Tuning a two-helix minibinder against NsrR

The target is the HTH-type transcriptional repressor NsrR from Clostridia, possibly just one domain of it: MKRKDNNSGFFLFWRGAIMQLKITTDYAIRIVYYLACRGEVITASELAYELKIPESYIPKITKKLKEANIITACEGIKGGYSLVKKTEDISLFDIISSTEVTMKLNRCLEEDGFCSRNATEHCKVHKILLDVQQTYDNLLKGIKVSEIIKPDADELSE

The starting binder has 63 residues: SDRAIRKLYKKLRALKKAIRKRLRELVRAIEKGKNPKKPLKSIRELLEEFKKTLKALIKAMIS

Backbone model:
Amino acid sequence: MKRKDNNSGFFLFWRGAIMQLKITTDYAIRIVYYLACRGEVITASELAYELKIPESYIPKITKKLKEANIITACEGIKGGYSLVKKTEDISLFDIISSTEVTMKLNRCLEEDGFCSRNATEHCKVHKILLDVQQTYDNLLKGIKVSEIIKPDADELSE
Amino acid sequence: SDRAIRKLYKKLRALKKAIRKRLRELVRAIEKGKNPKKPLKSIRELLEEFKKTLKALIKAMIS
């Protein structure tokens, strides 16, 4: 039964990486939050200690965040990381997409435009999956790091 | 707070399963020529709840 897992839209909807956050995605969110709260250059050792992240994971995560232009490394003697962008310009979509293989919910939405259902590019299924994908992406893009680090009304009372 | 975080993780997993189920129902409805409006609305409502729950989880994790 080789065609049971034929990369049809059904089986690609919930590739584990998209709806089940990887531990590295969790750690990436923590790192970005901590850098945003501190507003300064922070060493890999401090990130690991303060965020309870195993040191062996730090290089992997920071590499992905650098490649996504979310953080920058301060090379030379001091060493460490800081944010490249303002916190209102970094979304959860940016962080999650830097650590996940794909954000696409369905194979038909990939760049080559292929649809395994042997439908035209205007098929009803493709159009509706595109709408769902856009809704999902916009929800994540709407969650900014600044929103996460800013206190609630309760926190302002301090 | 660990209790609240575990509850939020469980809610996210339940929402993931519900969204997956509704997506399958949506695609099947379209293939049968049925109106997709109702299942599509349900998916959008579940996605909004997923957003709210994810925000709550992240805030709880960094508190």
């Amino acid at each position: 039964m080789k065609r049971k897992d034929n990369n049809s839209g059904f089986f690609l909807f919930w590739r584990g990486a998209i709806m089940q956050l990887k531990i590295t995605t969790d750690y990436a969110i923590r790192i970005v939050y901590y850098l945003a709260c501190r507003g300064e250059v922070i060493t890999a050792s401090e990130l690991a200690y303060e965020l309870k992240i195993p040191e062996s994971y730090i290089p992997k995560i920071t590499k992905k965040l650098k490649e996504a232009n979310i953080i920058t490394a301060c090379e030379g003697i001091k060493g460490g990381y800081s944010l490249v962008k303002k916190t209102e310009d970094i979304s959860l979509f940016d962080i999650i997409s830097s650590t996940e293989v794909t954000m696409k919910l369905n194979r038909c939405l990939e760049e080559d435009g292929f649809c395994s259902r042997n439908a035209t590019e205007h098929c009803k299924v493709h159009k509706i999956l595109l709408d769902v994908q856009q809704t999902y992406d916009n929800l994540l893009k709407g969650i900014k790091v600044s929103e996460i680090i800013k206190p609630d009304a309760d926190e302002l009372s301090e | 707070s660990d209790r609240a975080i575990r509850k939020l993780y469980k809610k996210l997993r339940a929402l993931k399963k519900a969204i997956r189920k509704r997506l399958r129902e949506l695609v099947r409805a379209i293939e049968k020529g049925k109106n997709p409006k109702k299942p599509l609305k349900s998916i959008r409502e579940l996605l909004e709840e997923f957003k709210k729950t994810l925000k709550a989880l992240i805030k709880a994790m960094i508190s």

The binder's first helix lies against target residues W14, M19, V125 and I128. Its second runs from I128 past V132, Y136 and L139 to L92, I148 and Y33. Every structure and binding outcome here is computed, not measured.

Step 1 is I30K. The binder's I30, in helix 1, rests against the target's K124, V125 and I128. How does the variant stack up against the starting design?

Prediction: far behind it. The model cannot place the binder reliably. A positive charge probably sits badly between hydrophobic side chains and another lysine.

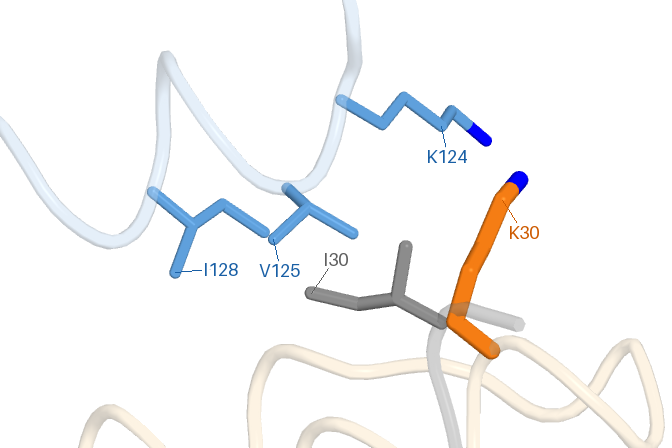
I30K laid onto the earlier pose beside target K124, V125 and I128, with the old side chain gray, the new one orange and target residues blue. Each close-up shows one of several predicted models, with close polar atoms joined by dashes; the text goes by what most predictions agree on, which may be fewer bonds.

Step 2 is L23K, replacing a helix 1 leucine that touches the target's W14. Is binding better, worse or the same?

Prediction: much worse, again without a trustworthy pose. Losing leucine's hydrophobic contact may be costly in this sequence. The starting design stays.

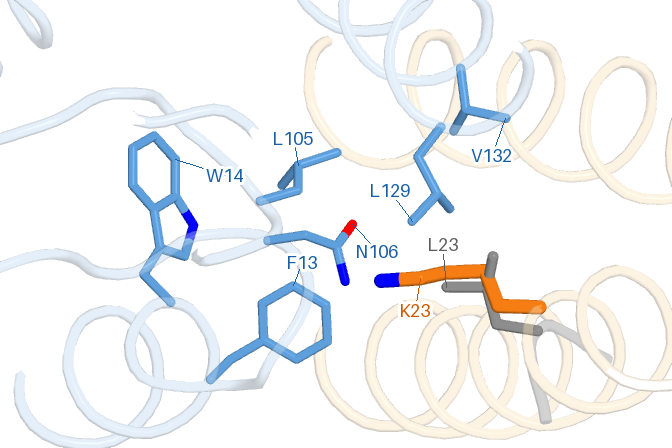
L23K near target W14, L105, N106 and L129.

Step 3 pairs R20M with I30A, both in helix 1. The binder's R20 leans on target W14, and I30 on K124, V125 and I128. Does the modelled complex tighten or loosen?

Prediction: it tightens, and both mutations carry forward. M20 keeps the W14 contact, while A30 only grazes its neighbours. Methionine may suit the aromatic ring, or alanine may ease crowding, but their effects cannot be separated.

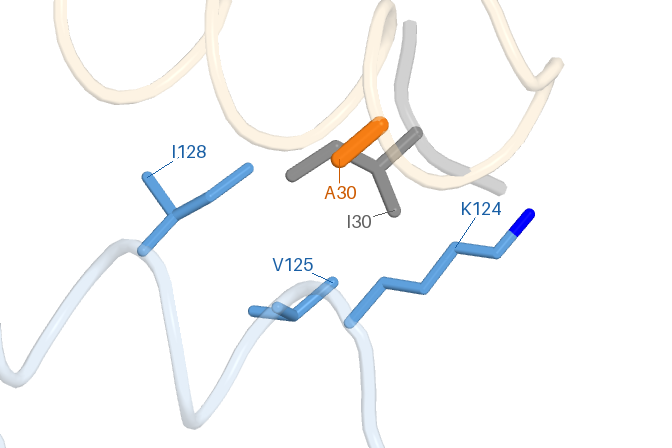
I30A beside target K124, V125 and I128.

Step 4 combines M20L, R24W and E31Q in helix 1. The binder's M20 touches target W14, R24 touches F11, and E31 forms a salt bridge with R117. Which binds more strongly, this variant or the best design so far?

Prediction: they look equivalent, so nothing is kept. L20 holds W14, W24 meets S8 and W14, and Q31 trades the salt bridge for contact with E121. Gains and losses may cancel, or each may be small.

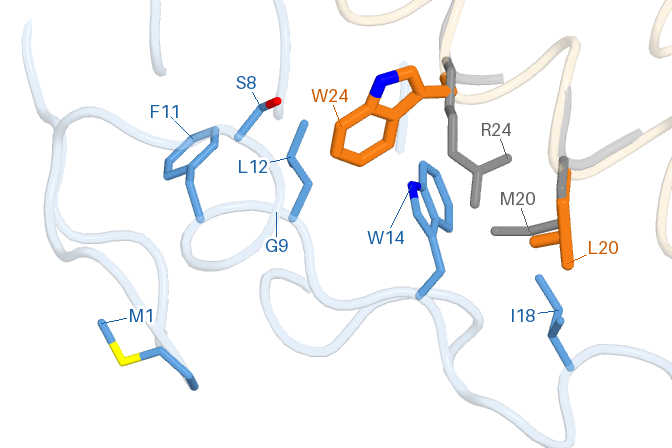
R24W and M20L near target S8, F11 and W14.

Step 5 is K16R. The binder's K16, in helix 1, only brushes the target's M19 and Q20. Is the variant a stronger binder?

Prediction: yes, stronger, and it becomes the best design so far. R16 settles against both residues and hydrogen bonds to the M19 backbone, while binder I62 picks up target I149. Arginine's longer reach and multiple hydrogen bond donors likely suit this loop.

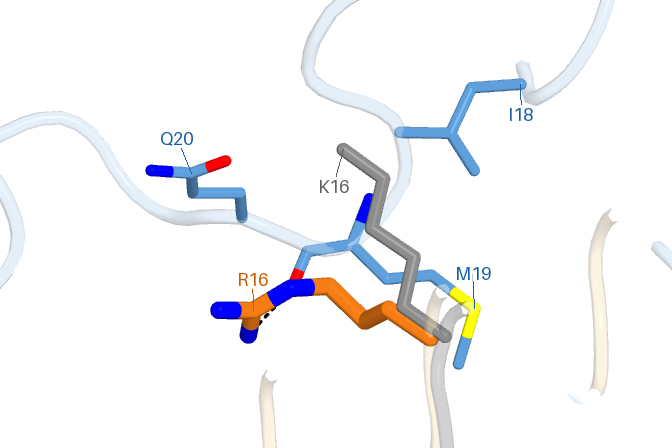
K16R beside target I18, M19 and Q20.

Step 6 brings M20Q, A30P and I58Y. The binder's M20 contacts target W14, A30 grazes V125 and I128, and I58, in helix 2, nestles among I29, Y33, L92 and I148. Is the variant stronger or weaker?

Prediction: far weaker, with no dependable pose. Proline disrupts helices, making P30 a natural suspect, though the other mutations could contribute.

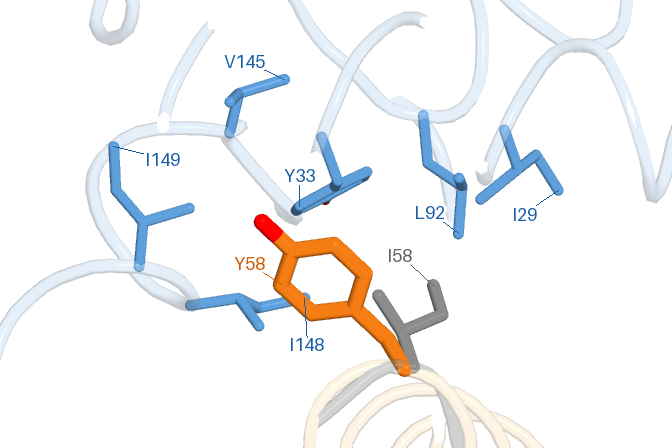
I58Y laid onto the earlier pose among target I29, Y33, L92 and I148.

Step 7 makes L54T, K55Y and I62V in helix 2. The binder's L54 touches target L92, K55 touches I143 and forms a salt bridge with E147, and I62 meets Y33 and I149. Where does the variant stand against the best design so far?

Prediction: far behind. T54 hardly reaches L92, Y55 moves to I148 without the salt bridge, and V62 touches Y33 and C37. Binder F50 also loses target M19. Thinner hydrophobic packing and the missing charge pair plausibly add up.

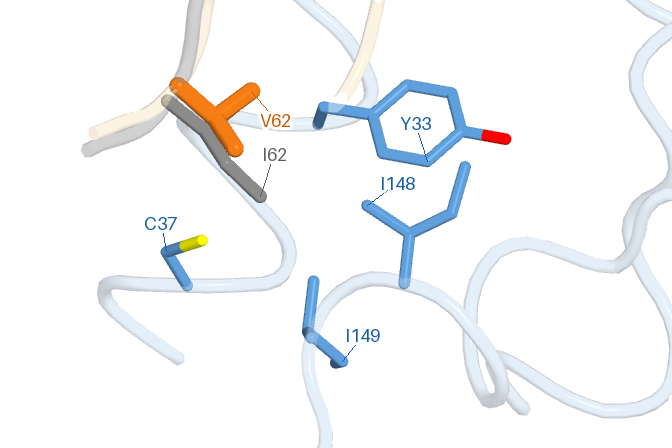
I62V near target Y33, C37 and I149.

Step 8 combines R16A, R44T and L47Y. The binder's R16 holds target M19 and Q20. In helix 2, R44 forms a salt bridge with D131 and a hydrogen bond with T135, and L47 lies against T135 and L139. Better, worse or the same?

Prediction: much worse, and the binder's placement is uncertain. Both arginines' polar interactions are removed and tyrosine may crowd the leucine's space, but no single cause is isolated.

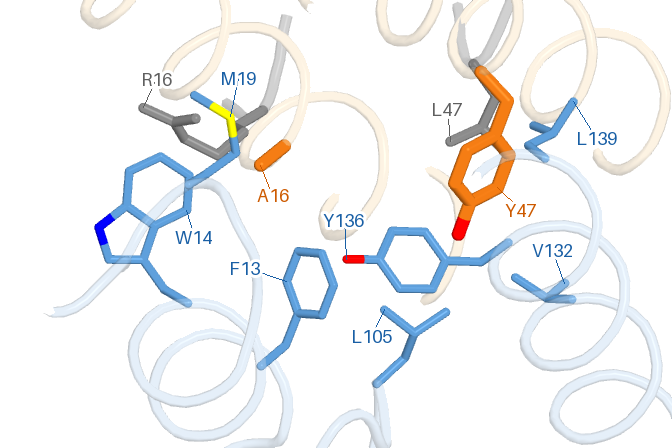
L47Y and R16A with target M19, Y136 and L139.

Step 9 pairs M20D with K51Y. The binder's M20 sits on target W14, and K51, in helix 2, lies along L139 and I143. Does the modelled complex tighten or loosen?

Prediction: it loosens greatly. D20 scarcely touches W14. Y51 contacts Y136, L139, L140 and I143 and hydrogen bonds to the Y136 backbone, but the binder shifts and its L23, L47 and I62 lose contacts. Aspartate probably suits tryptophan poorly, and the tyrosine may gain its contacts at the expense of the overall fit.

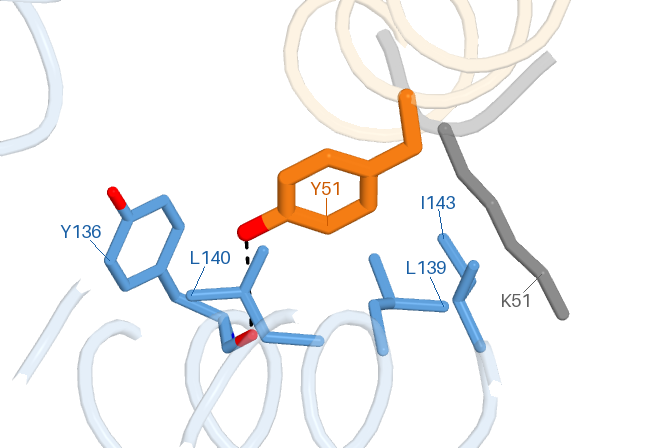
K51Y beside target Y136, L139, L140 and I143.

Step 10 makes Y9A, R16E and M20T along helix 1. The binder's Y9 hydrogen bonds to target D26, R16 to the M19 backbone, and M20 touches W14. Which binds more strongly, the variant or the best design so far?

Prediction: the best design so far, by a wide margin. The pose moves, A9 meets F13, E16 meets W14 and I18, and T20 has no lasting partner. Binder L23, F50 and M61 lose contacts too. Removing several anchors together likely lets the helix slide.

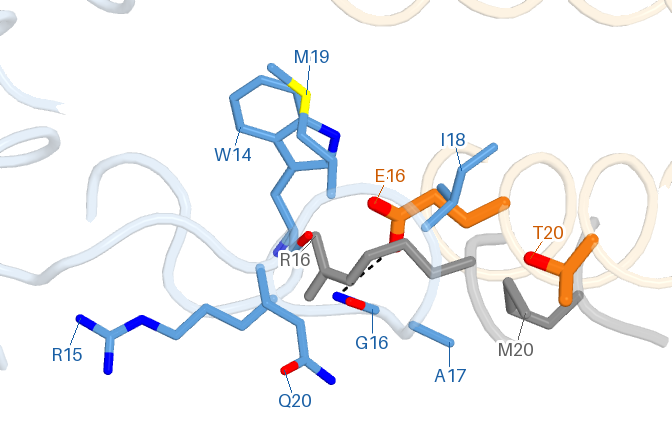
R16E and M20T near target W14, I18, M19 and Q20.

Step 11 is I58M with I62M, near the end of helix 2. The binder's I58 contacts target I29, Y33, L92 and I148, and I62 contacts Y33 and I149. Is this a stronger binder?

Prediction: no, it is weaker. M58 retains L92 and I148 but loses I29 and Y33, while M62 touches Y33 and I148. Flexible methionines may fill this patch less snugly than branched isoleucines.

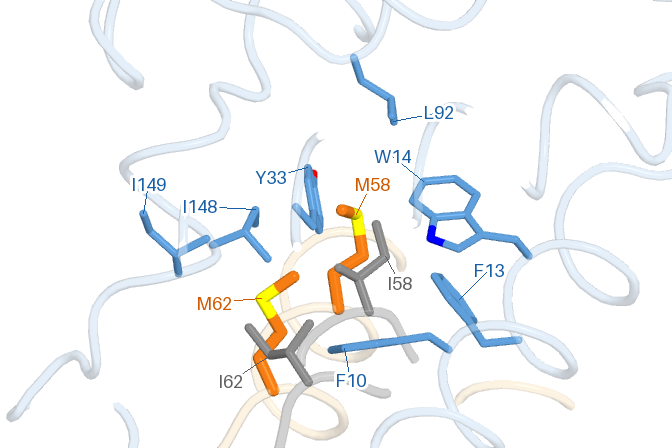
I58M and I62M near target Y33, L92, I148 and I149.

Step 12 pairs L23K with R44K. The binder's L23 now touches target W14 and V132, and R44 engages D131 and T135. Stronger or weaker?

Prediction: about on par, so neither is kept. K23 hydrogen bonds to the L105 backbone and touches N106 and L129, and K44 preserves the D131 salt bridge. Binder M20 moves from W14 to M19. Since L23K fared so badly in step 2, its cost seems to depend on the surrounding sequence.

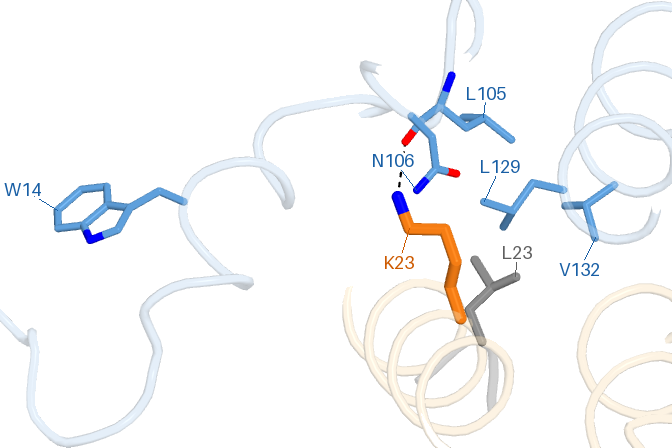
L23K near target W14, L105, N106 and L129.

Step 13 combines R16G and I58Y. The binder's R16 grips target M19 and Q20, and I58 fills the patch around I29, Y33, L92 and I148. How does the variant stack up?

Prediction: roughly level, and the best design so far stands. G16 only skims I18 and M19. Y58 leaves L92 and I148, keeps I29 and Y33, and hydrogen bonds to D26, while binder Y9 gains a hydrogen bond to target R30. These bonds may offset the lost arginine. Tyrosine at 58 alone therefore seems unlikely to explain step 6.

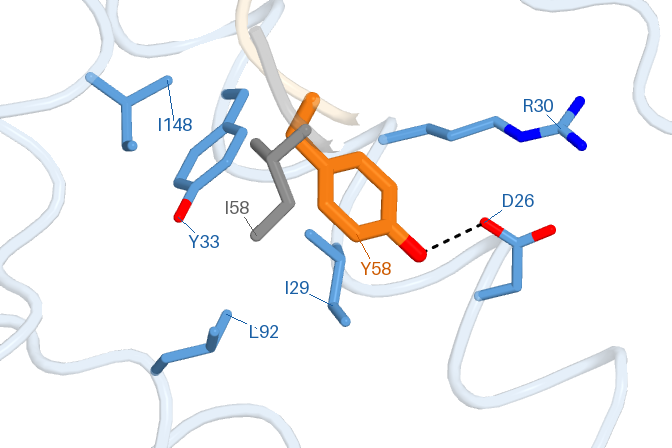
I58Y among target D26, I29, Y33 and L92.

Step 14 brings V27T, F50H and I62D. The binder's V27 touches target W14 and V125, F50 touches M19, and I62 touches Y33 and I149. Better, worse or the same?

Prediction: much worse, with no credible binding arrangement. Each mutation puts a more polar group against a hydrophobic surface, the likely shared problem.

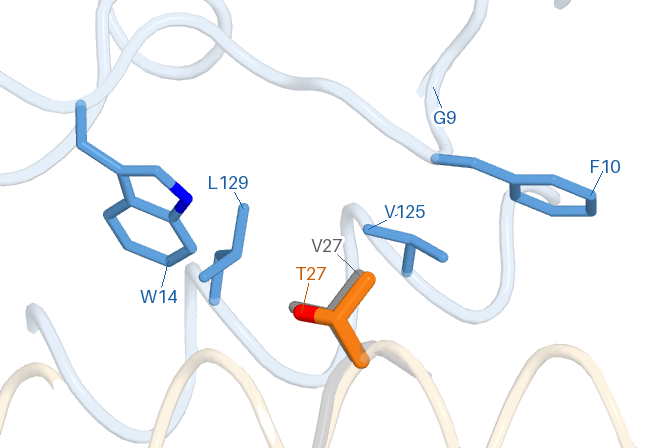
V27T laid onto the earlier pose near target W14, V125 and L129.

Step 15 combines E25V, A30V and R44K. The binder's E25, in helix 1, has no regular target partner, A30 grazes V125 and I128, and R44 engages D131 and T135. Does the modelled complex tighten or loosen?

Prediction: it tightens, and all three carry forward. V30 sits against K124 and V125, K44 keeps the D131 salt bridge, and binder L40 gains target I128. V25 stays clear of the target. Valine may fill the space at 30 better than alanine, though no variant tests that alone.

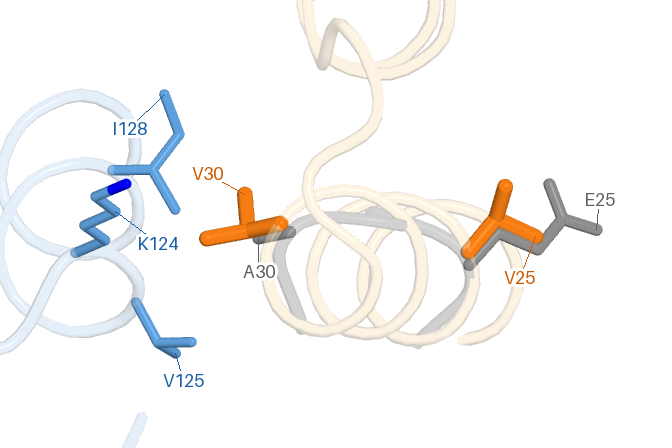
A30V and E25V, with target K124, V125 and I128.

Step 16 is F50Y, adding a hydroxyl to the helix 2 ring that rests on the target's M19. Which version binds more strongly?

Prediction: they look equivalent, and F50 stays. Y50 keeps the contact and adds a hydrogen bond to the M19 backbone, which may only repay the cost of taking the hydroxyl out of water.

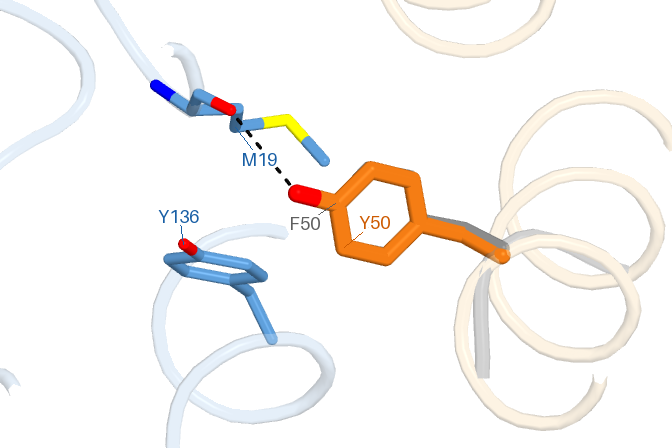
F50Y beside target M19 and Y136.

The best design overall comes from step 15 and carries K16R, R20M, E25V, I30V and R44K. Its modelled interface is confident, and it is predicted to bind far better than the start: SDRAIRKLYKKLRALRKAIMKRLRVLVRAVEKGKNPKKPLKSIKELLEEFKKTLKALIKAMIS

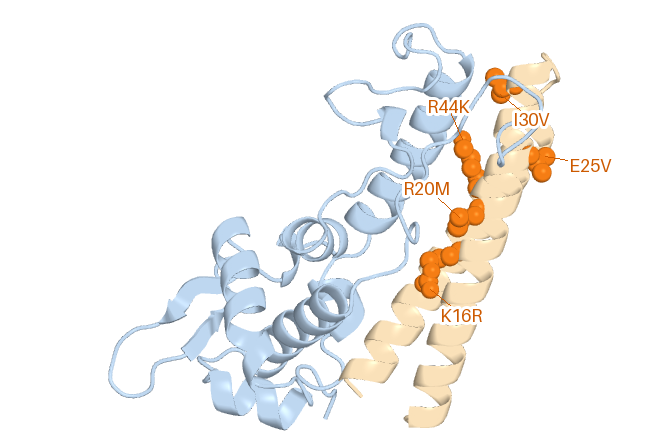
The final complex, target pale blue and binder pale orange, with side chains that differ from the start as orange spheres.

So what does this target want? The predictions favor a broad hydrophobic face. On helix 1, binder L23, V27 and a modest nonpolar residue at 30 cover target W14, V132, V125 and K124, with methionine or leucine at 20. On helix 2, L47, an aromatic ring at 50, L54, I58 and I62 cover target Y136, M19, L92, I29, I148 and Y33.

Around that face, the predictions favor arginine at binder position 16 for the target's M19 loop, Y9 for D26, a positive residue at 44 for D131, and K55 for E147. They disfavor lysine at 30 and, with less certainty because the mutations came in groups, proline at 30, short polar residues at 20 and polar replacements across the hydrophobic face. An extra hydrogen bond alone does not guarantee a predicted gain.